The target is protein YciF from Verrucomicrobiota, possibly a single domain of it.

Target sequence: MKLDTLQKLYTEELRDLYNAENQLLKALPKMAKAASSEELKNAFEKHLEQTKGHVERLEQVFEELGETRRVRHAVL

Starting nanobody, numbered sequentially along the chain: EVQLVESGGGLVQAGGSLRLSCAASGSISDANIIGWYRQAPGKQRVVVASILANDSLLYSNSVKGRFTISRDNAKNTVYLQMNSLKPEDTAVYYCWLMSPSTRDYWGQGTQVTVSS

Structure prediction before any mutation:
Amino acid sequence: MKLDTLQKLYTEELRDLYNAENQLLKALPKMAKAASSEELKNAFEKHLEQTKGHVERLEQVFEELGETRRVRHAVL
Amino acid sequence: EVQLVESGGGLVQAGGSLRLSCAASGSISDANIIGWYRQAPGKQRVVVASILANDSLLYSNSVKGRFTISRDNAKNTVYLQMNSLKPEDTAVYYCWLMSPSTRDYWGQGTQVTVSS
Repeated sequence: MKLDTLQKLYTEELRDLYNAENQLLKALPKMAKAASSEELKNAFEKHLEQTKGHVERLEQVFEELGETRRVRHAVL
Repeated sequence: EVQLVESGGGLVQAGGSLRLSCAASGSISDANIIGWYRQAPGKQRVVVASILANDSLLYSNSVKGRFTISRDNAKNTVYLQMNSLKPEDTAVYYCWLMSPSTRDYWGQGTQVTVSS
């Protein structure tokens, strides 16, 4: 398997994950509002906090990949 | 535009089981967030089961251990298996889906009535 192909698959997987995490940022507050118990509301809010952390980490990964692509593009 | 159509509702005796299905007009995938909501007469619509995009399963305490949400992406269908049904589960059940573009879609609802 070519290295360039592995990088493309990896980047596509990360992009899909990033989109899923951003969906959670929008969905979790709505679901927490629709929760019928405080316990369920807190579970959605806990997931929301975790999701914010995941998004921050993914944004840093994309920044690193973007810098890597800029360096590779300039050499090529 | 996604259309969601629920089926499988009906009248069942307490302790019985029903399986709700939600057919989507478009493709669904692991990137979608899905849920089942219900609305009992005179009450607010509340979430009872969900599959989040990170595959986390969340249930309301009132249905935990009795209801199971699942999906079959190949059939563009979402399910809610409802076991050990109680009269308190009587409601209109709605399928809900969020797309990766964060648009919400709702089904029309299917009535579930649990008699004692």

Every structure and every change in binding described here is a computed prediction, not a measurement.

## Mutant 1: A31G

The binder's Ala31 sits in CDR1 and has no contacts to assign, since the starting design cannot be placed reliably on the target. Does A31G help or hurt?

Prediction: It helps, and this mutant becomes the baseline.

The binder now docks, with a backbone hydrogen bond from Gly31 to the target's Gln23. Glycine's flexibility may help this version of the loop settle, though the bond itself does not require glycine.

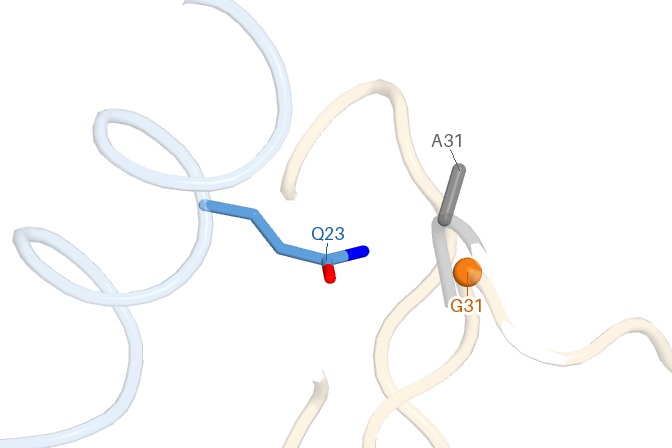
A31G beside the target's Gln23, with the old side chain in gray, the new in orange and target residues in blue. In every panel, a dashed line is a polar contact in that particular model; the text follows the consensus of the predictions, so the two can differ.

## Mutant 2: T102Y

Thr102, in CDR3, rests against the target's Gln23 and Lys26. Would T102Y likely compromise the binder's hold?

Prediction: Unlikely; the hold probably stays the same, and the baseline keeps threonine.

Tyr102 retains both contacts and also reaches the target's Asn22. Covering more of this polar surface apparently earns little.

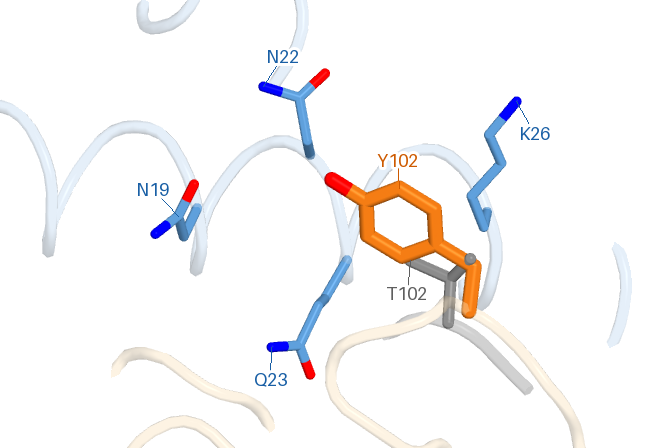
T102Y with the target's Asn19, Asn22, Gln23 and Lys26.

## Mutant 3: S50I

Ser50, in CDR2, just grazes the target's Met31 and Phe44. Does the S50I mutant bind more tightly than the baseline?

Prediction: No; binding is far weaker.

The binder loses its well-defined position. Hydrophobic neighbors might seem to invite isoleucine, but there is probably too little room for it.

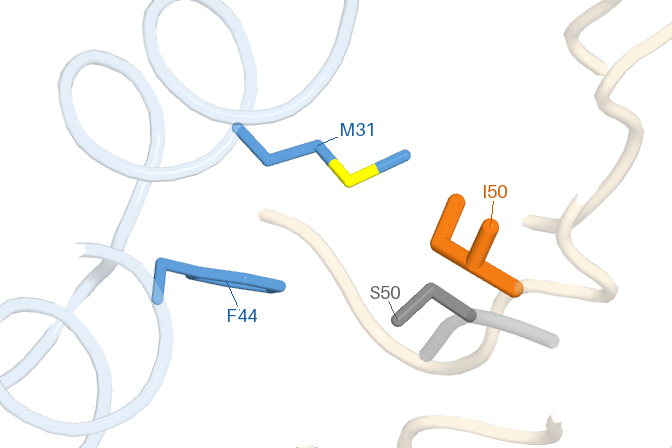
S50I with the target's Met31 and Phe44.

## Mutant 4: G31Y and P100L

Gly31 hydrogen-bonds to the target's Gln23 through its backbone, and CDR3's Pro100 brushes the same residue. How would G31Y with P100L change the binder's engagement?

Prediction: It weakens engagement sharply.

No dependable complex emerges. A bulky ring could crowd the target helix, or losing proline could loosen CDR3, but the two effects cannot be separated.

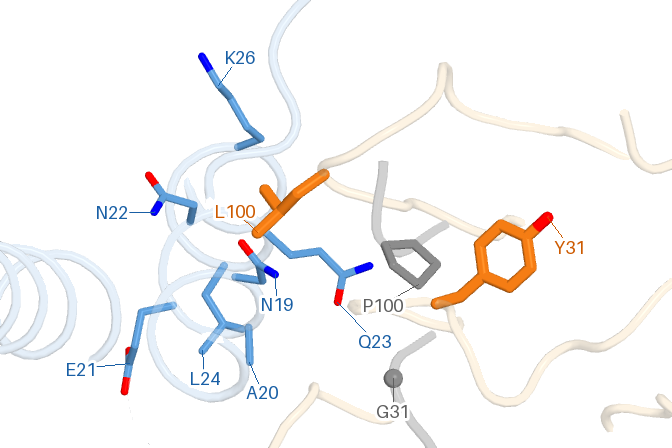
G31Y and P100L laid onto the baseline's pose, with the target's Asn19 through Leu24 and Lys26.

## Mutant 5: S99T

Ser99, in CDR3, makes a backbone hydrogen bond to the target's Gln23. Does S99T help or hurt?

Prediction: Neither, so the baseline stands.

Thr99 makes the same bond. A backbone contact is likely indifferent to one extra side-chain methyl group.

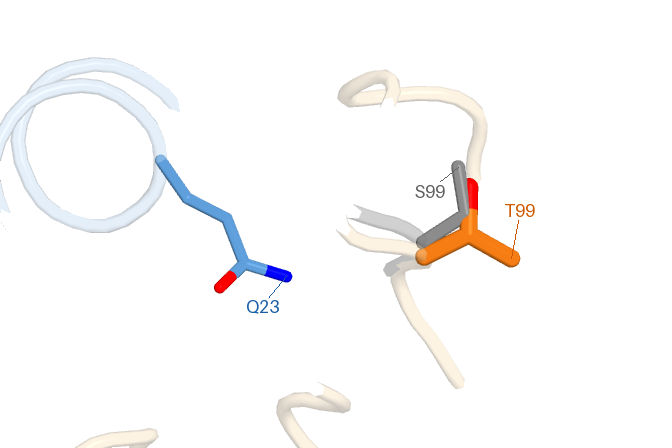
S99T with the target's Gln23.

## Mutant 6: S56N

Ser56, in CDR2, lightly touches the target's His47. Would S56N likely compromise the hold?

Prediction: Unlikely; the hold would probably tighten. Asn56 joins the baseline.

The longer amide side chain still meets His47 only faintly, so the contacts do not explain the gain.

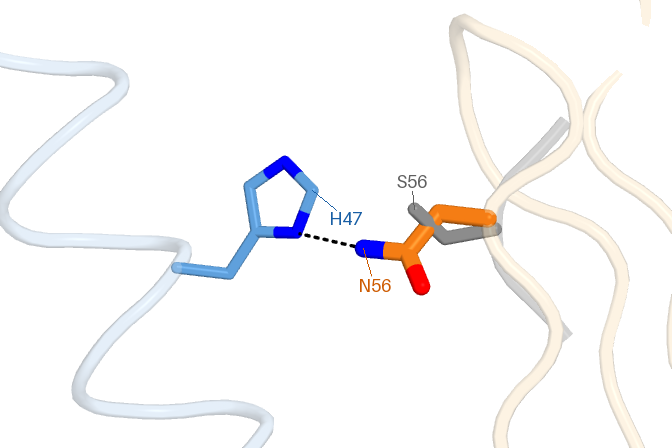
S56N with the target's His47.

## Mutant 7: N32D and S99T

CDR1's Asn32 skims the target's Gln23, while Ser99 has its backbone bond there. Does a mutant with N32D and S99T bind more tightly than the baseline?

Prediction: Yes, it binds more tightly, and both substitutions carry forward.

Neither contact changes, leaving the improvement unexplained. S99T was neutral on an earlier baseline, which hints at a role for Asp32's negative charge, but N32D is not tested alone.

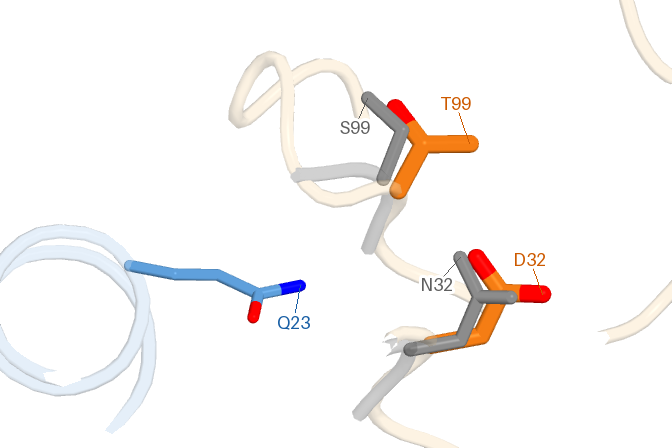
N32D and S99T with the target's Gln23.

## Mutant 8: I33F and A53S

Ile33, in CDR1, lies against the target's Gln23, Leu24 and Ala27, and CDR2's Ala53 also meets Leu24. How would I33F with A53S change engagement?

Prediction: It weakens engagement greatly.

The binder can no longer be placed with confidence. Phenylalanine may be too large for this spot, and serine brings a hydroxyl to a greasy leucine; either could be responsible.

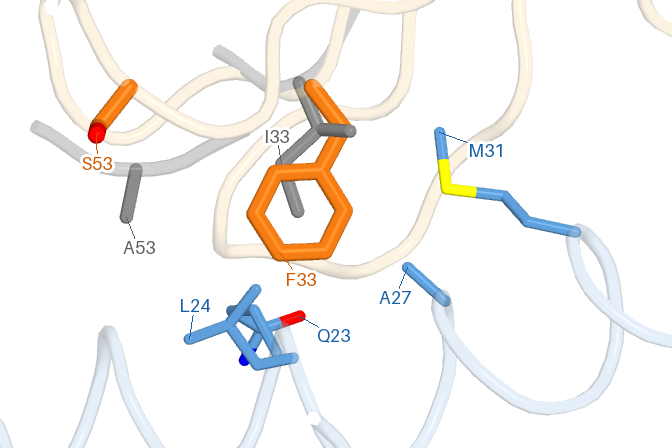
I33F and A53S with the target's Gln23, Leu24, Ala27 and Met31.

## Mutant 9: M98L and T102G

CDR3's Met98 contacts the target's Gln23, Lys26 and Ala27, with a backbone hydrogen bond to Gln23. Thr102 leans on Gln23 and Lys26. Does M98L with T102G help or hurt?

Prediction: It hurts badly.

The docking becomes uncertain. Branched leucine may not follow the helix as flexible methionine does, while glycine removes a contacting side chain and may slacken the loop.

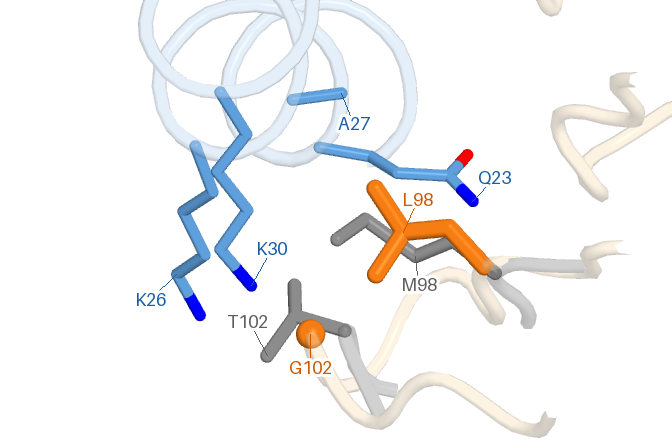
M98L and T102G with the target's Gln23, Lys26, Ala27 and Lys30.

## Mutant 10: G31L, I33T and P100V

All three positions meet the target's Gln23: Gly31 by a backbone bond, Pro100 faintly, and Ile33 while also touching Leu24 and Ala27. Would G31L, I33T and P100V together likely compromise the hold?

Prediction: Unlikely; the hold would probably tighten. All three enter the baseline.

Leu31 keeps the backbone bond and reaches the target's Asp16. Thr33 hydrogen-bonds to Gln23 and fits against the target's Ala27 and Met31, while Val100 grazes Asn19 and Gln23.

In CDR2, Ala53, Asn54 and Asn56 gain packing with the target's Ala20, Leu24 and His47, respectively. The binder's Thr99 loses its backbone bond, and its Asn61 stops packing against the target's Glu39. The interface seems to reseat as a whole, so no single substitution gets the credit.

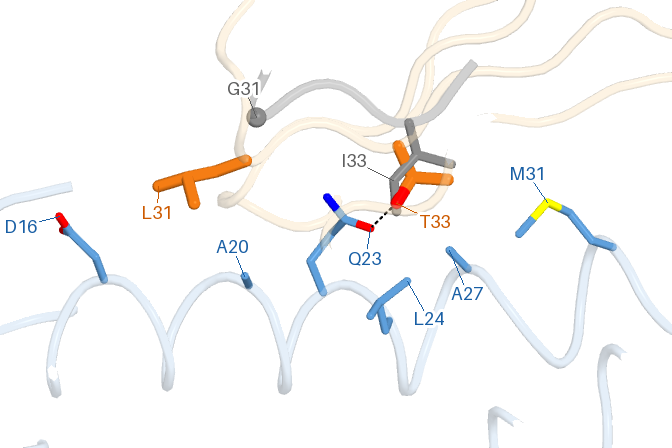
G31L and I33T with the target's Asp16, Ala20, Gln23, Leu24, Ala27 and Met31.

## Mutant 11: T33S

Thr33 bonds to the target's Gln23 and touches its Ala27 and Met31. Does the T33S mutant bind more tightly than the baseline?

Prediction: No; binding is weaker.

Ser33 preserves the hydrogen bond but gives up both nonpolar contacts, and the binder's Leu52 slips off the target's His47. Threonine's methyl group, the only difference, probably fills useful space.

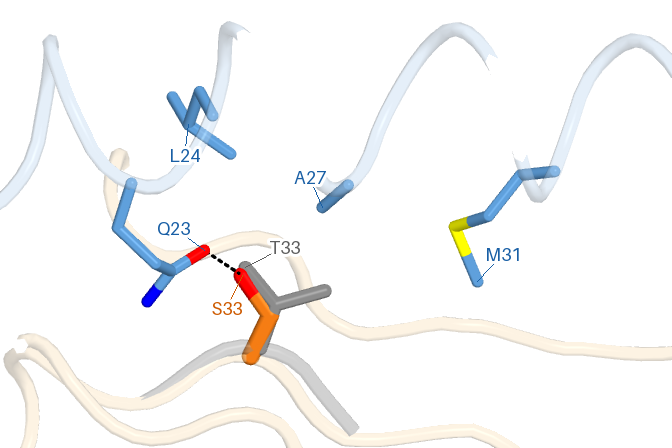
T33S with the target's Gln23, Leu24, Ala27 and Met31.

## Mutant 12: T33I and L58V

Thr33 has those same three partners, and CDR2's Leu58 rests on the target's Phe44 and His47. How would T33I with L58V change engagement?

Prediction: It weakens engagement considerably.

Ile33 touches Gln23 and Leu24 without a hydrogen bond, and the shorter Val58 reaches only Phe44. Thr99 regains its backbone bond, but the binder's Leu31 leaves the target's Asp16, and Leu52 leaves Leu28 and His47. The cost probably lies in these scattered losses, to which either substitution may contribute.

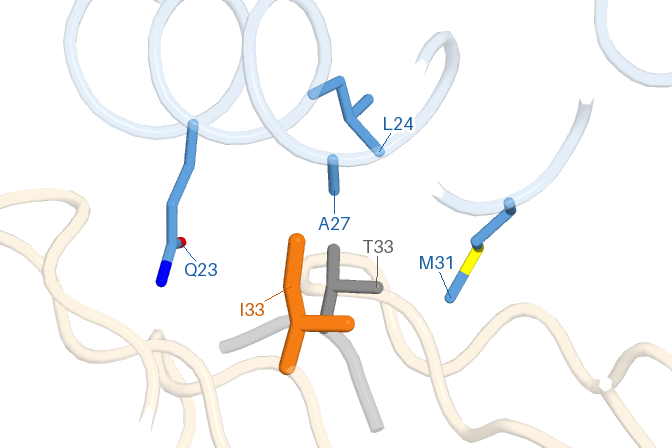
T33I with the target's Gln23, Leu24, Ala27 and Met31.

## Mutant 13: L31T

Leu31 touches the target's Asp16 and bonds to Gln23 through its backbone. Does L31T help or hurt?

Prediction: Neither; leucine stays in the baseline.

Thr31 keeps the bond and trades Asp16 for the target's Ala20, which the binder's Ala53 stops touching. The Asp16 contact therefore looks replaceable.

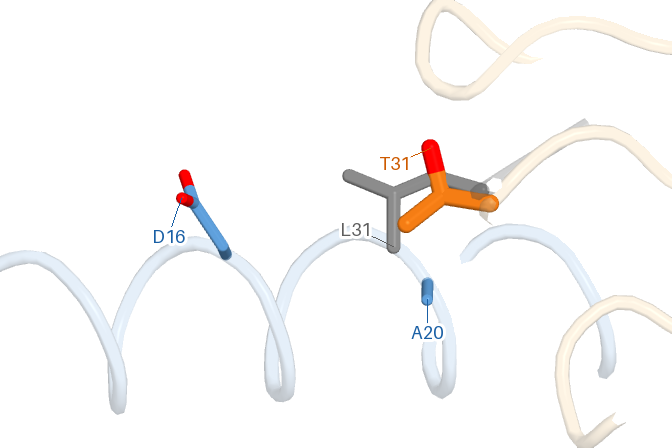
L31T with the target's Asp16 and Ala20.

## Mutant 14: T102Q

Thr102 still lies against the target's Gln23 and Lys26. Would T102Q likely compromise the hold?

Prediction: Unlikely; the hold probably stays the same, as does the baseline.

Gln102 contacts Gln23 and forms a backbone hydrogen bond with Lys26, while the binder's Ala53 loses the target's Ala20. As with tyrosine, the position appears tolerant but offers little to gain.

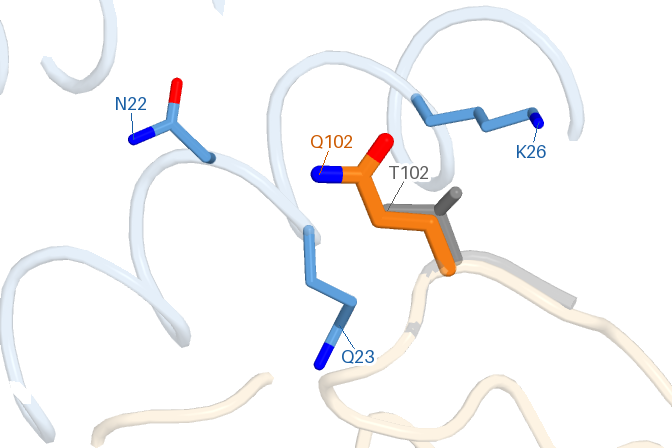
T102Q with the target's Asn22, Gln23 and Lys26.

## Mutant 15: N54T

Asn54, in CDR2, sits against the target's Leu24. Does the N54T mutant bind more tightly than the baseline?

Prediction: No, binding is essentially unchanged, and asparagine stays.

Thr54 makes the same contact, suggesting that either modest polar side chain can cover this side of Leu24.

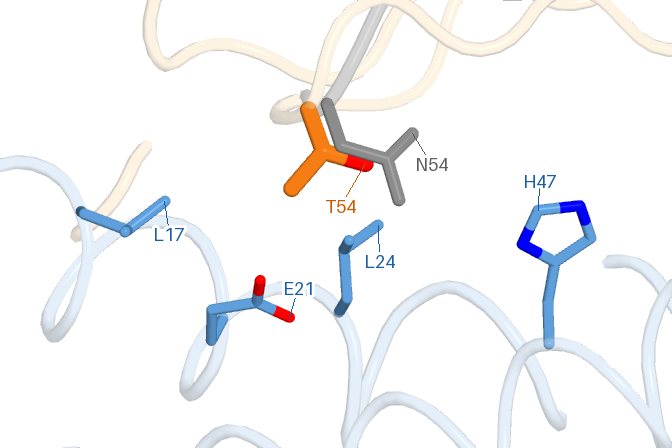
N54T with the target's Leu17, Glu21, Leu24 and His47.

## Mutant 16: L31V and L52A

Leu31 meets the target's Asp16 and Gln23, while CDR2's Leu52 nestles among its Leu24, Leu28, Met31 and His47. How would L31V with L52A change engagement?

Prediction: It weakens engagement drastically.

No convincing docking remains. Position 31 accepts threonine, which is shaped like valine, so suspicion falls on alanine leaving a largely hydrophobic patch unfilled. L52A is not tested alone, however.

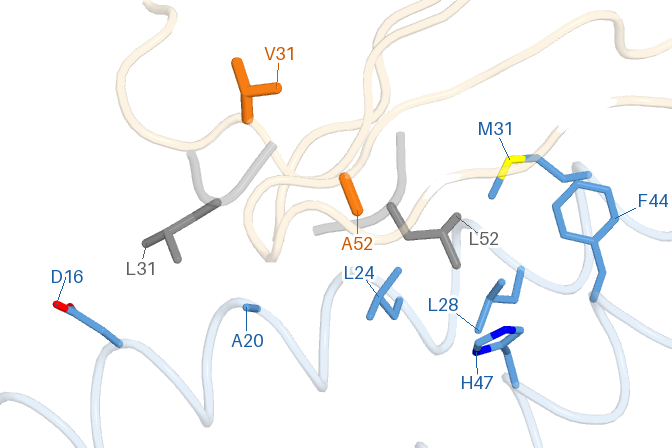
L31V and L52A laid onto the baseline's pose, with target residues including Asp16, Leu24, Leu28, Met31 and His47.

## Mutant 17: T33A, A53I and W96V

Thr33 and CDR3's Trp96 both touch the target's Ala27 and Met31, and Thr33 also bonds to Gln23. Ala53 fits against the target's Ala20 and Leu24. Does combining T33A, A53I and W96V help or hurt?

Prediction: It hurts severely.

The binder's placement becomes unreliable. Two side chains shrink away from one patch, a hydroxyl disappears, and isoleucine adds bulk where space may be tight. Any of these could contribute.

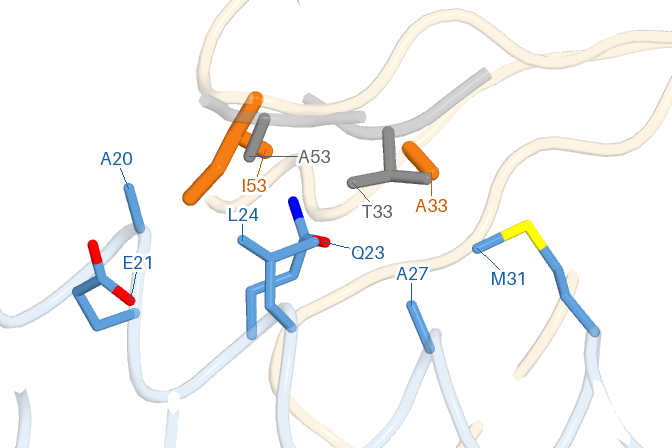
T33A and A53I laid onto the baseline's pose, with target residues including Ala20, Gln23, Leu24, Ala27 and Met31.

## Mutant 18: S50Q, L52Y and A53G

In CDR2, Ser50 skims the target's Met31 and Phe44, Leu52 touches its Leu24, Leu28, Met31 and His47, and Ala53 meets its Ala20 and Leu24. Would S50Q, L52Y and A53G together likely compromise the hold?

Prediction: Yes, likely compromising it heavily.

The model finds no trustworthy fit. Glutamine and tyrosine may overfill the space, while glycine gives up a contacting methyl group; their separate effects are unknown.

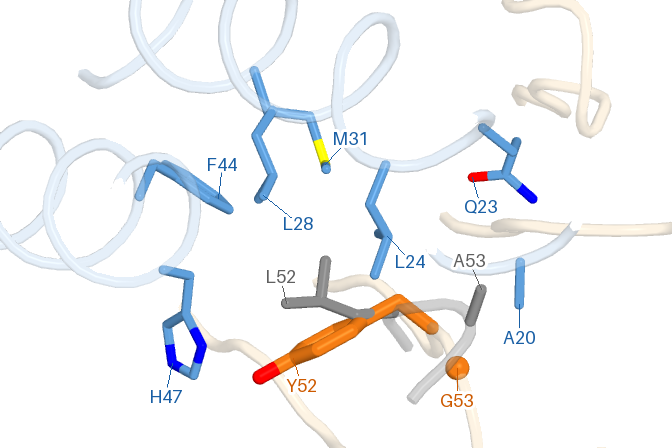
L52Y and A53G laid onto the baseline's pose, with target residues including Ala20, Leu24, Leu28, Met31 and His47.

## The final design

Mutant 10 is the best overall, differing from the start by A31L, N32D, I33T, S56N, S99T and P100V. It is predicted to bind far better than the start, with moderate confidence in the modelled interface.

Final sequence: EVQLVESGGGLVQAGGSLRLSCAASGSISDLDTIGWYRQAPGKQRVVVASILANDNLLYSNSVKGRFTISRDNAKNTVYLQMNSLKPEDTAVYYCWLMTVSTRDYWGQGTQVTVSS

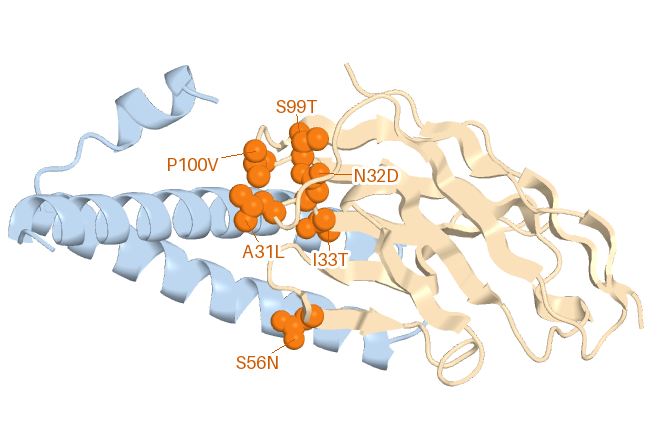
The final complex, with the target in pale blue, the binder in pale orange and side chains that differ from the start as orange spheres.

## What this target wants

The predictions favor a binder that hydrogen-bonds to the target's Gln23 while covering the nonpolar helical surface beside it. The binder's Leu31 and Met98 bond to Gln23 through backbone contacts, and Thr33 adds another hydrogen bond. Position 33 has the clearest preference: a small side chain with both a hydroxyl and a methyl group.

Hydrophobic binder residues cover the surrounding surface. Leu52 meets the target's Leu24, Leu28, Met31 and His47; Leu58 meets Phe44 and His47; Trp96 meets Ala27 and Met31; and Met98 lies along Lys26, Ala27 and Lys30. Keeping them looks prudent, although each was changed only alongside other substitutions.

The modelled interface extends to the framework, where Tyr37, Val46 and Val47 contact the target's Ala34–Ser36 loop and Asn61 hydrogen-bonds to its Glu39. CDR3's Asp104 adds a salt bridge to the target's Lys30. None of these positions was varied.

The predictions also favor Asn56 and the Asp32–Thr99 pair, for reasons the contacts do not reveal, and allow some choice at binder positions 31, 54 and 102. They argue against added bulk at position 50, trimming Thr33 and, more tentatively, replacing Ala53 or resizing the hydrophobic side chains at the center of the interface.